# Reading the interface of a helical minibinder against a VOC family protein

The surface this binder covers is a broad stretch of β-strands bordered by loops, on a VOC family protein from Streptomycetaceae. Aromatic and aliphatic side chains line the strands, while the edges offer tryptophans, prolines and several glutamates.

Target sequence: MARIVYFTIQADDVLRAADFYRNTFGWHIEKWGGEWGGTDEFYLIETGTEDDPALPGTLMKRPGKVDSQLLNAFMCGIESTAIDDDMAAVVANGGTLVSPKVTIPGVGWVAYCRDTEENFIELRQMDPEAA

The binder has 73 residues and three helices. Starting sequence: GRPSRRTQLILAAASYVQLLSIEYAEELFGPDADDEESFQEVLAAVEKVFGASDELEALVRTVFDQMRDWFRQ

The predicted pose of the binder on its target:
Amino acid sequence: MARIVYFTIQADDVLRAADFYRNTFGWHIEKWGGEWGGTDEFYLIETGTEDDPALPGTLMKRPGKVDSQLLNAFMCGIESTAIDDDMAAVVANGGTLVSPKVTIPGVGWVAYCRDTEENFIELRQMDPEAA
Amino acid sequence: GRPSRRTQLILAAASYVQLLSIEYAEELFGPDADDEESFQEVLAAVEKVFGASDELEALVRTVFDQMRDWFRQ
């Protein structure tokens, strides 16, 4: 069974959005850029705690215009154990593929789809052997 | 399973390339587009969000090439 494992929020003003979710829902939102240095345009979201875990997310600068249906809603990330089969099932059940299966070396594969209602979906399969 | 913070960063950056490619496919990959110019535009947009490194540039190139090839089929 495929599972929702995270979500992504895209924002035109990332700091304003971070304040909104912190103040409204009490989410913990922190910047993390690792060895890439990071910016004020990408944050990690925790909606739970270590003792009461919940779905994590990310907050990032919108890569397009706010009026794009692709880019103006929460996007769920669905973890797949068989991404080729899940992509085929999307098509067989009336959805569409809007990207290829992209290989991310050392991490896995990611694909973007739309369901029958034009909702945008991310599928990913984690595999440290991906190449 | 919950990925590491580093893996989350890699996935987020890769997602950004994919989403830009989907949203701006005509501009980036259309008949009048220059591939290297398009790559540099995508890289610049990603670097504004995630910071800059040789590792990020390599990731962006890897994902960009796969998206380009798909849209040009």

Binder helix 1 lies across the strands, reaching from target Trp32 and Phe42 to Tyr112 and Phe120. Helix 2 meets the edge around target Thr39, and helix 3 runs from target Trp36 to the Val98–Pro105 segment.

Every structure and outcome here comes from computation, with no affinity measured. Each mutant is compared with the working design, meaning the best sequence so far.

## Q18Y/Y24F/E47I

Q18Y/Y24F/E47I is predicted to weaken binding. In helix 1, Gln18 rests against target Val102, Val110 and Tyr112. Tyrosine shifts toward target Ser99 and Phe120 and hydrogen-bonds to the Val98 backbone, while binder Leu19 and Ile22 lose contact with target Tyr112. Binder Arg6 also loses its salt bridge to target Glu35.

Binder positions 24 and 47 keep much the same contacts, so the new ring at 18 may be displacing its neighbours, though this mutant does not isolate it.

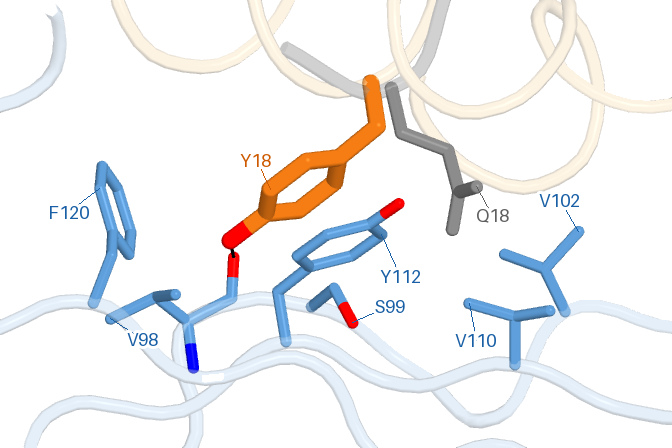
Q18Y beside target Val98, Val102, Tyr112 and Phe120, with the old side chain gray, the new one orange and target residues blue. Each close-up shows one of several predicted models, with close polar atoms joined by dashes; the text counts only contacts that most of the models share.

## T62D

T62D leaves predicted binding about the same. The helix 3 threonine sits against target Pro105, whereas aspartate only grazes Pro105 and Thr103. That small contact seems to contribute little, and the working design keeps threonine.

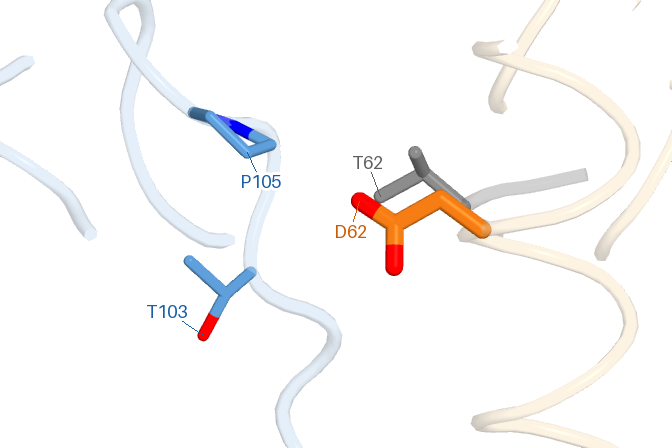
T62D near target Thr103 and Pro105.

## A13M

With A13M, predicted binding hardly moves. Alanine at this helix 1 position already touches target Trp36, and the longer methionine finds no further partner. The substitution is not kept.

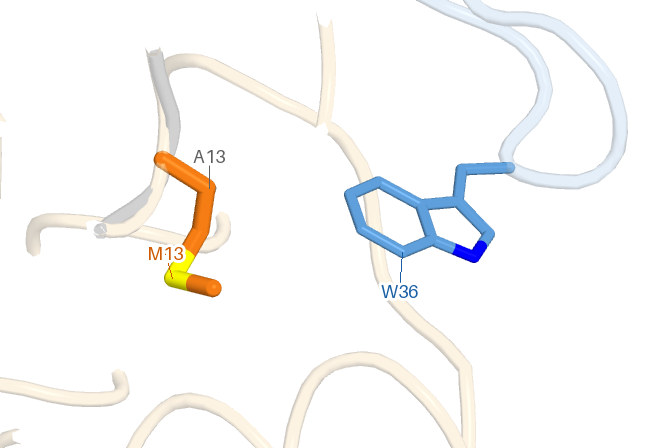
A13M next to target Trp36.

## E23L/Q66S/M67V

Together, E23L/Q66S/M67V are predicted to weaken binding greatly. Binder Glu23 in helix 1 starts out hydrogen-bonded to target Ser68 and touching Leu71. In helix 3, Gln66 and Met67 cover target Ser99, Pro100, Val102 and Thr103.

The mutant cannot be placed reliably, so its contacts are unknown. Shortening adjacent helix 3 side chains could loosen that edge, but no single substitution can be blamed.

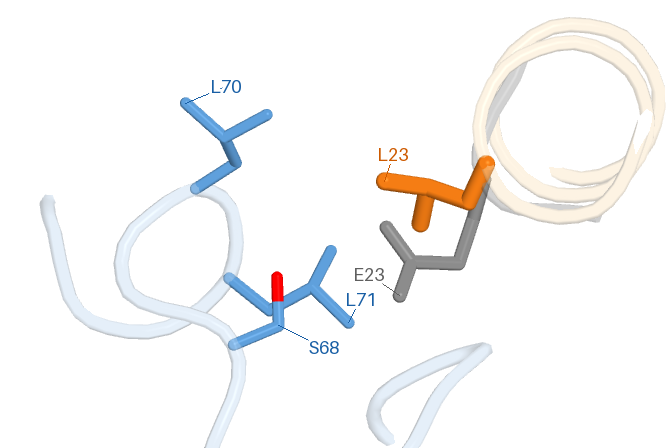
E23L with target Ser68, Leu70 and Leu71.

## P3D

P3D makes no appreciable difference to predicted binding. Proline in the binder's opening loop only brushes target Arg124 and Met126, and aspartate has no lasting partner. Binder Leu11 also loses contact with target Arg124, at no evident cost. Proline stays.

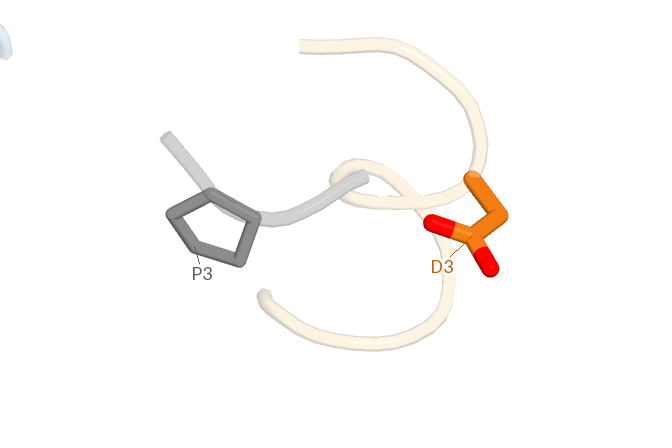
P3D with the old binder laid onto the new pose and no target residue close enough to draw.

## R6K/A14G/I22R

For R6K/A14G/I22R, the prediction is much weaker binding, with no dependable bound structure. All three sit in helix 1. Beforehand, Arg6 pairs with target Glu35, Ala14 touches target Ile104, and Ile22 nestles among target Leu70, Val98, Tyr112 and Phe120.

A charge in that hydrophobic cluster is a plausible cause. Glycine may also destabilize the helix, and these effects cannot be separated here.

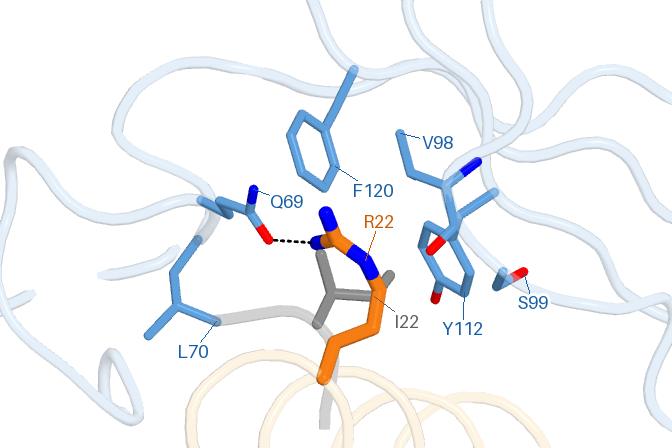
I22R among target Leu70, Val98, Tyr112 and Phe120.

## E23W

E23W is predicted to weaken binding. It removes the binder glutamate that bonds to target Ser68 and lies against Leu71. The mutant's placement is too uncertain to read contacts from, but a large, rigid indole may fit poorly beside this target loop.

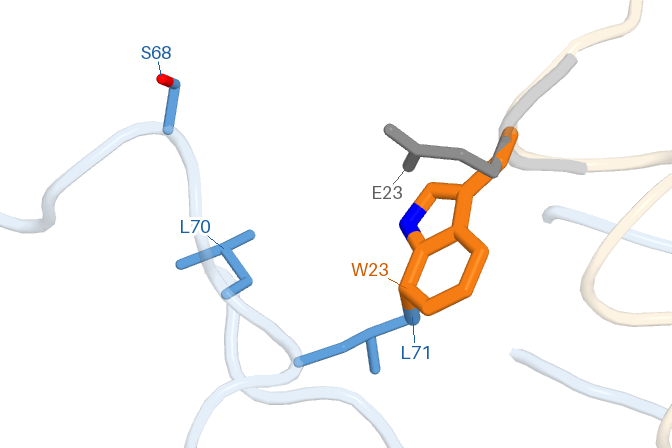
E23W beside target Ser68, Leu70 and Leu71.

## Y16Q

Y16Q is predicted to strengthen binding and enters the working design. Tyr16 in helix 1 lies against target Met60, Arg62 and Pro63 and hydrogen-bonds to the Lys61 backbone. Glutamine keeps all of this except the Arg62 contact.

A slimmer, more flexible side chain may make the same backbone bond with less strain. Elsewhere, binder Arg6 gains packing against target Glu35, while binder Glu23 comes away from target Leu71.

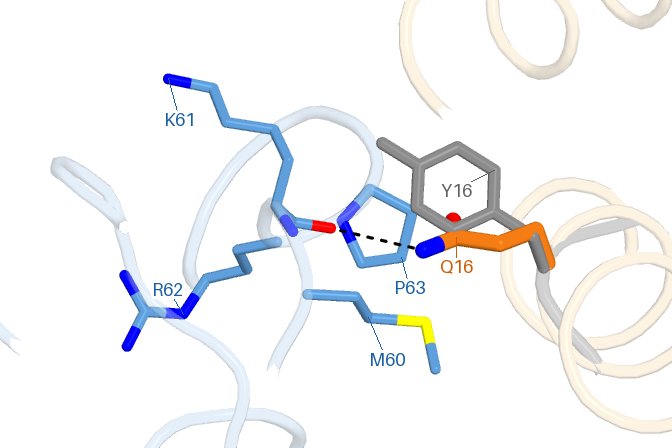
Y16Q with target Met60, Lys61, Arg62 and Pro63.

## A52G

A52G has essentially no effect on predicted binding. In the loop between binder helices 2 and 3, either residue only skims target Trp36, so there is little to lose. Alanine is retained.

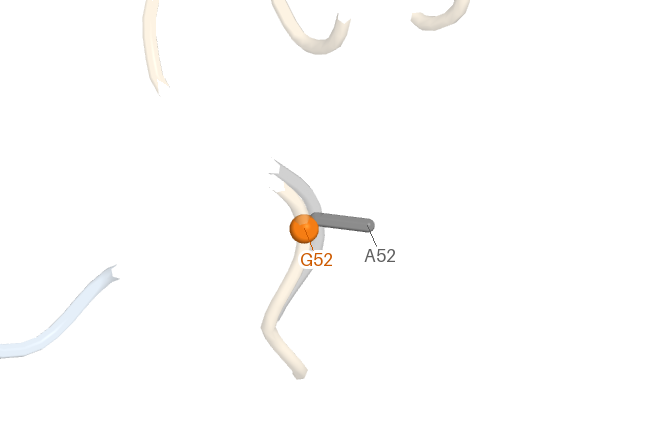
A52G, with no target residue near enough to show.

## E23L/V49Y/W70H

The E23L/V49Y/W70H mutant is predicted to bind more weakly. Some local changes look helpful: binder Leu23 reaches target Leu70 and Leu71, and Tyr49 in helix 2 keeps valine's contacts while adding a hydrogen bond to the target Lys61 backbone.

However, binder Gln16 loses its own bond to that backbone, which suggests competition. In helix 3, Trp70 spans target Val98, Ser99 and Pro100, whereas histidine reaches only Pro100. Either loss could outweigh the gains.

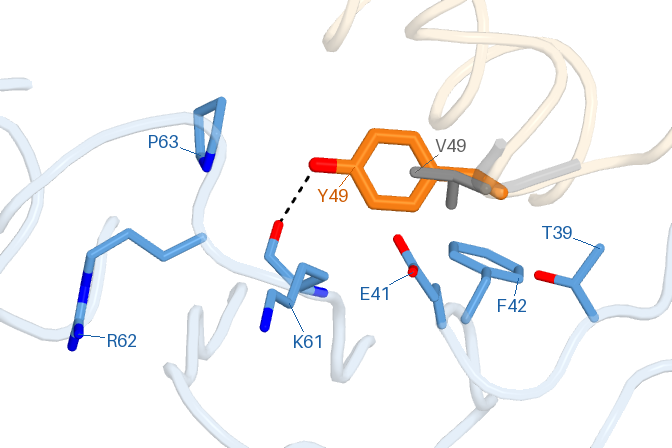
V49Y near target Thr39, Glu41, Lys61 and Pro63.

## Y24H/V49N/W70V

Y24H/V49N/W70V is predicted to weaken binding sharply. In the working design, Tyr24 lies along target Gly64 and Lys65, Val49 against target Glu41 and Lys61, and Trp70 over target Val98–Pro100.

No trustworthy arrangement emerges for the mutant. Taking nonpolar surface from all three helices at once probably removes too much support.

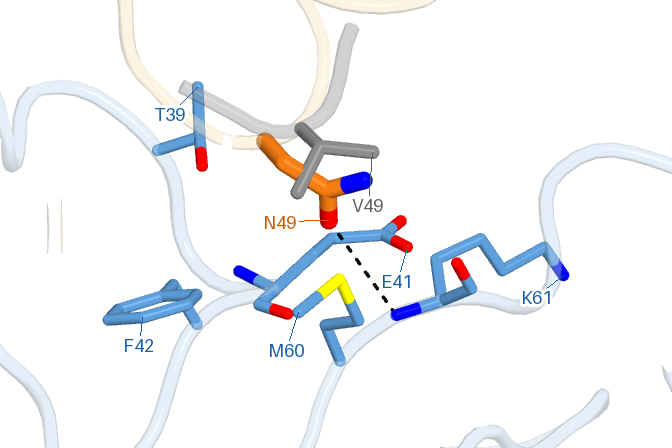
V49N with target Thr39, Glu41, Phe42 and Lys61.

## K48E

K48E leaves predicted binding roughly level and is not adopted here. Lys48 in helix 2 makes a backbone hydrogen bond to target Thr39, while glutamate sits at the fringe of Thr39 and Glu41. Tolerance of a charge reversal suggests that this side chain matters little.

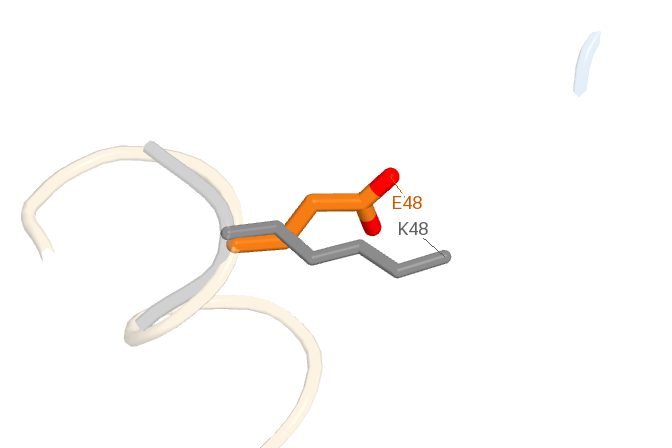
K48E, with no target residue within drawing distance.

## Q66K

Q66K brings a large drop in predicted binding. Gln66 in helix 3 lies over target Val102 and Thr103 and hydrogen-bonds to the Thr103 backbone. Lysine makes only glancing contact, and binder Gln18 also loses target Val110.

A glutamine amide can both donate and accept hydrogen bonds, which suits an exposed strand backbone, whereas lysine only donates and is costly to desolvate. Losing this amide may also have hurt the earlier mutant containing Q66S.

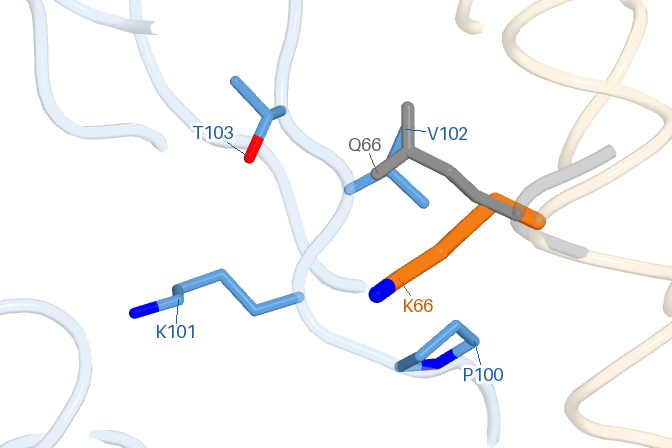
Q66K along target Pro100, Lys101, Val102 and Thr103.

## Q8I

Q8I is predicted to bind about as well as the working design, which stays unchanged. Gln8 in helix 1 is only loosely in touch with target Phe42 and Leu44. Isoleucine also approaches target Thr58 but settles against none of them, so hydrophobicity alone seems to offer little.

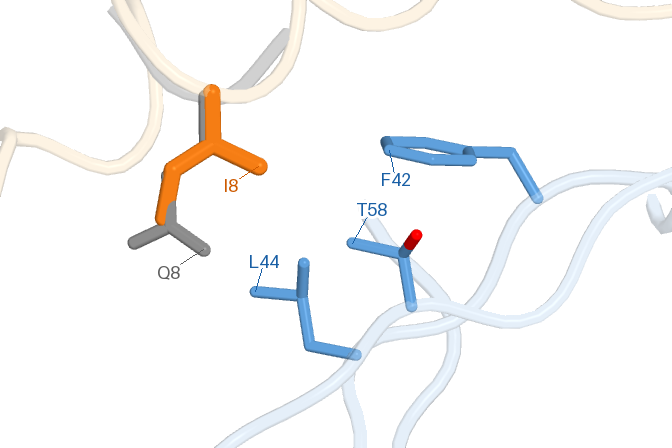
Q8I facing target Phe42, Leu44 and Thr58.

## A14V/V49I/F71M

Combining A14V/V49I/F71M is predicted to weaken binding. Binder Val14 adds target Val110 to the existing Ile104 contact, while binder Ile49 and Met71 behave much like their predecessors.

Meanwhile, binder Leu11 parts from target Val107, and binder Thr62 from target Pro105. Extra bulk at position 14 might prop this region apart, although the other substitutions could contribute.

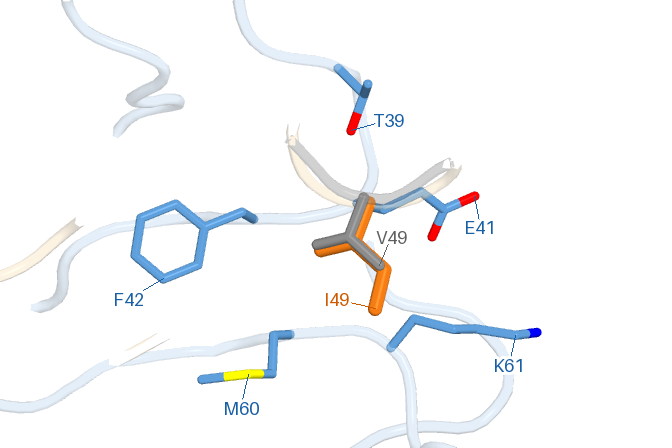
V49I beside target Thr39, Glu41, Phe42 and Lys61.

## L20I

After L20I, predicted binding is about where it was. Both isomers rest on target Pro63 from helix 1, so this contact appears indifferent to branching. Leucine remains.

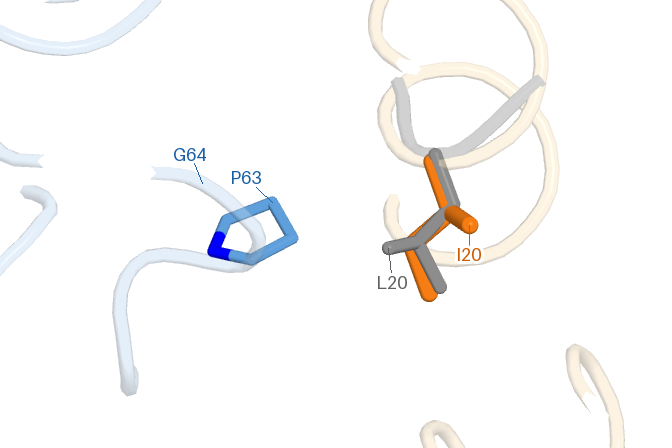
L20I near target Pro63 and Gly64.

## S21A/E23L/K48E

S21A/E23L/K48E is predicted to strengthen binding, and all three substitutions carry forward. Binder Glu23 by now only grazes target Asp67 and Leu70, whereas leucine settles against the nonpolar Val66 and Phe120. Binder position 21 has no stable target contact either way, though alanine generally favors a helix more than serine does.

Since K48E alone changes little, the gain probably comes from Leu23, Ala21 or both. E23L also appears in two mutants with weaker predicted binding, so it does not guarantee a gain.

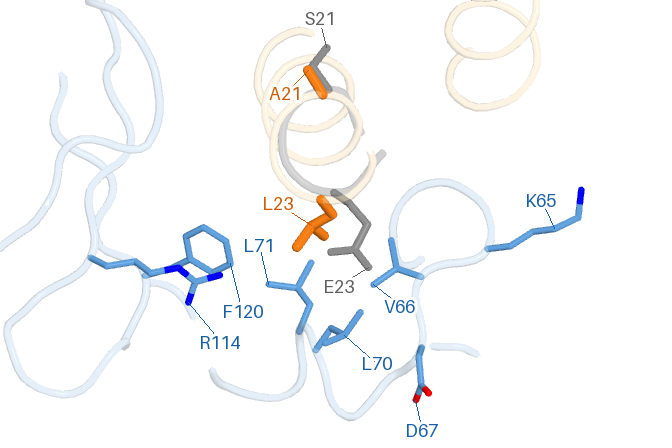
E23L and S21A with target Val66, Asp67, Leu70, Leu71 and Phe120.

## Q16G

Q16G is predicted to weaken binding severely. Glycine gives up the hydrogen bond to the target Lys61 backbone and scarcely reaches Pro63, while binder Ile22 loses target Phe120.

Tyrosine and glutamine both make that bond, so trimming position 16 seems useful only while the bond survives. Glycine may also loosen the middle of helix 1.

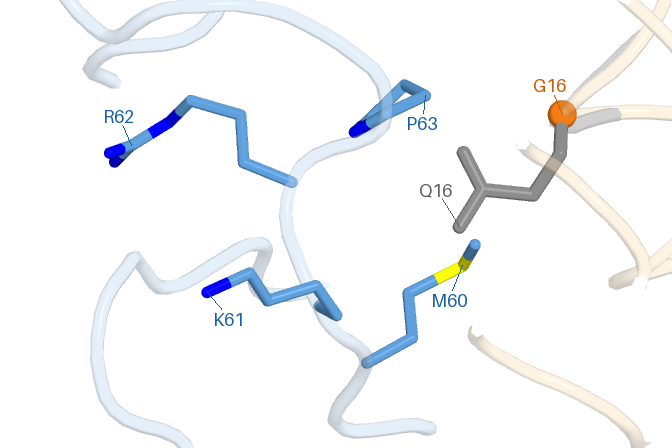
Q16G opposite target Met60, Lys61, Arg62 and Pro63.

## Q8L

With Q8L, binding is predicted to strengthen, and the substitution is kept. Where glutamine makes only marginal contact, leucine fits against target Tyr6, Leu44 and Thr58. The binder's N-terminus also engages, with the Gly1 backbone bonding to target Glu79 and Arg124, and binder Pro3 meeting target Val5. Binder Ile10 and Leu11 give up some packing in exchange.

Isoleucine brought no gain on an earlier working design, which points to shape. Leucine branches farther from the backbone and may reach the strands more easily.

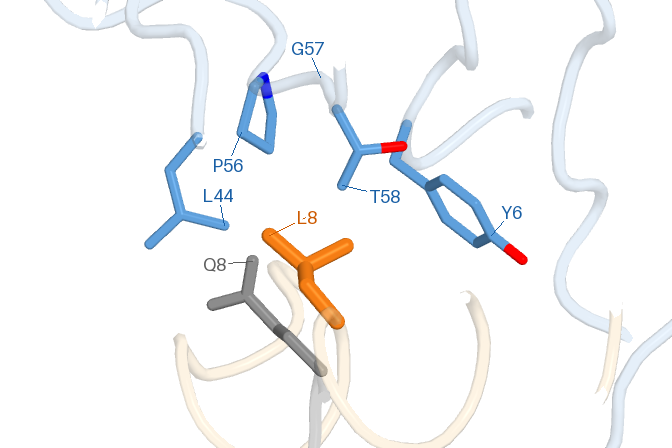
Q8L with target Tyr6, Leu44, Pro56 and Thr58.

## The resulting design

The best design overall carries Q8L/Y16Q/S21A/E23L/K48E. It is predicted to bind far more strongly than the start, and its interface is modelled with confidence.

Final sequence: GRPSRRTLLILAAASQVQLLAILYAEELFGPDADDEESFQEVLAAVEEVFGASDELEALVRTVFDQMRDWFRQ

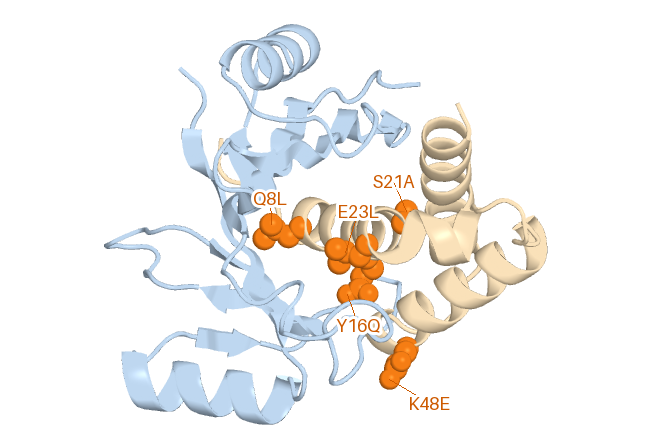
The whole final complex, with the target pale blue, the binder pale orange and side chains that differ from the start as orange spheres.

## What this target wants from a binder

The predictions favor a well-fitted hydrophobic face on helix 1. Binder Leu8 covers target Tyr6, Leu44 and Thr58, while binder Leu19, Ile22 and Leu23 gather around target Phe120. Binder Leu9, Phe50 and Leu56 surround target Trp36, and binder Arg2 and Arg5 pair with target Glu46 and Glu30, although no mutant tests those two groups.

They also favor amides that reach exposed target backbone: Gln16 for target Lys61 and Gln66 for target Thr103. Single substitutions at these positions give the clearest evidence of what carries the interface. A broad aromatic at binder position 70 and a small residue at 14 look preferable too, though that rests on combined substitutions.

On the binder, the predictions argue against glycine at 16, lysine at 66 and tryptophan at 23, and more tentatively against a charge at 22 or tyrosine at 18 or 49. Positions 3, 13, 20, 48, 52 and 62 tolerate the substitutions tried. Overall, they favor adding nonpolar contact where the shape fits while keeping the hydrogen bonds from Gln16 and Gln66 intact.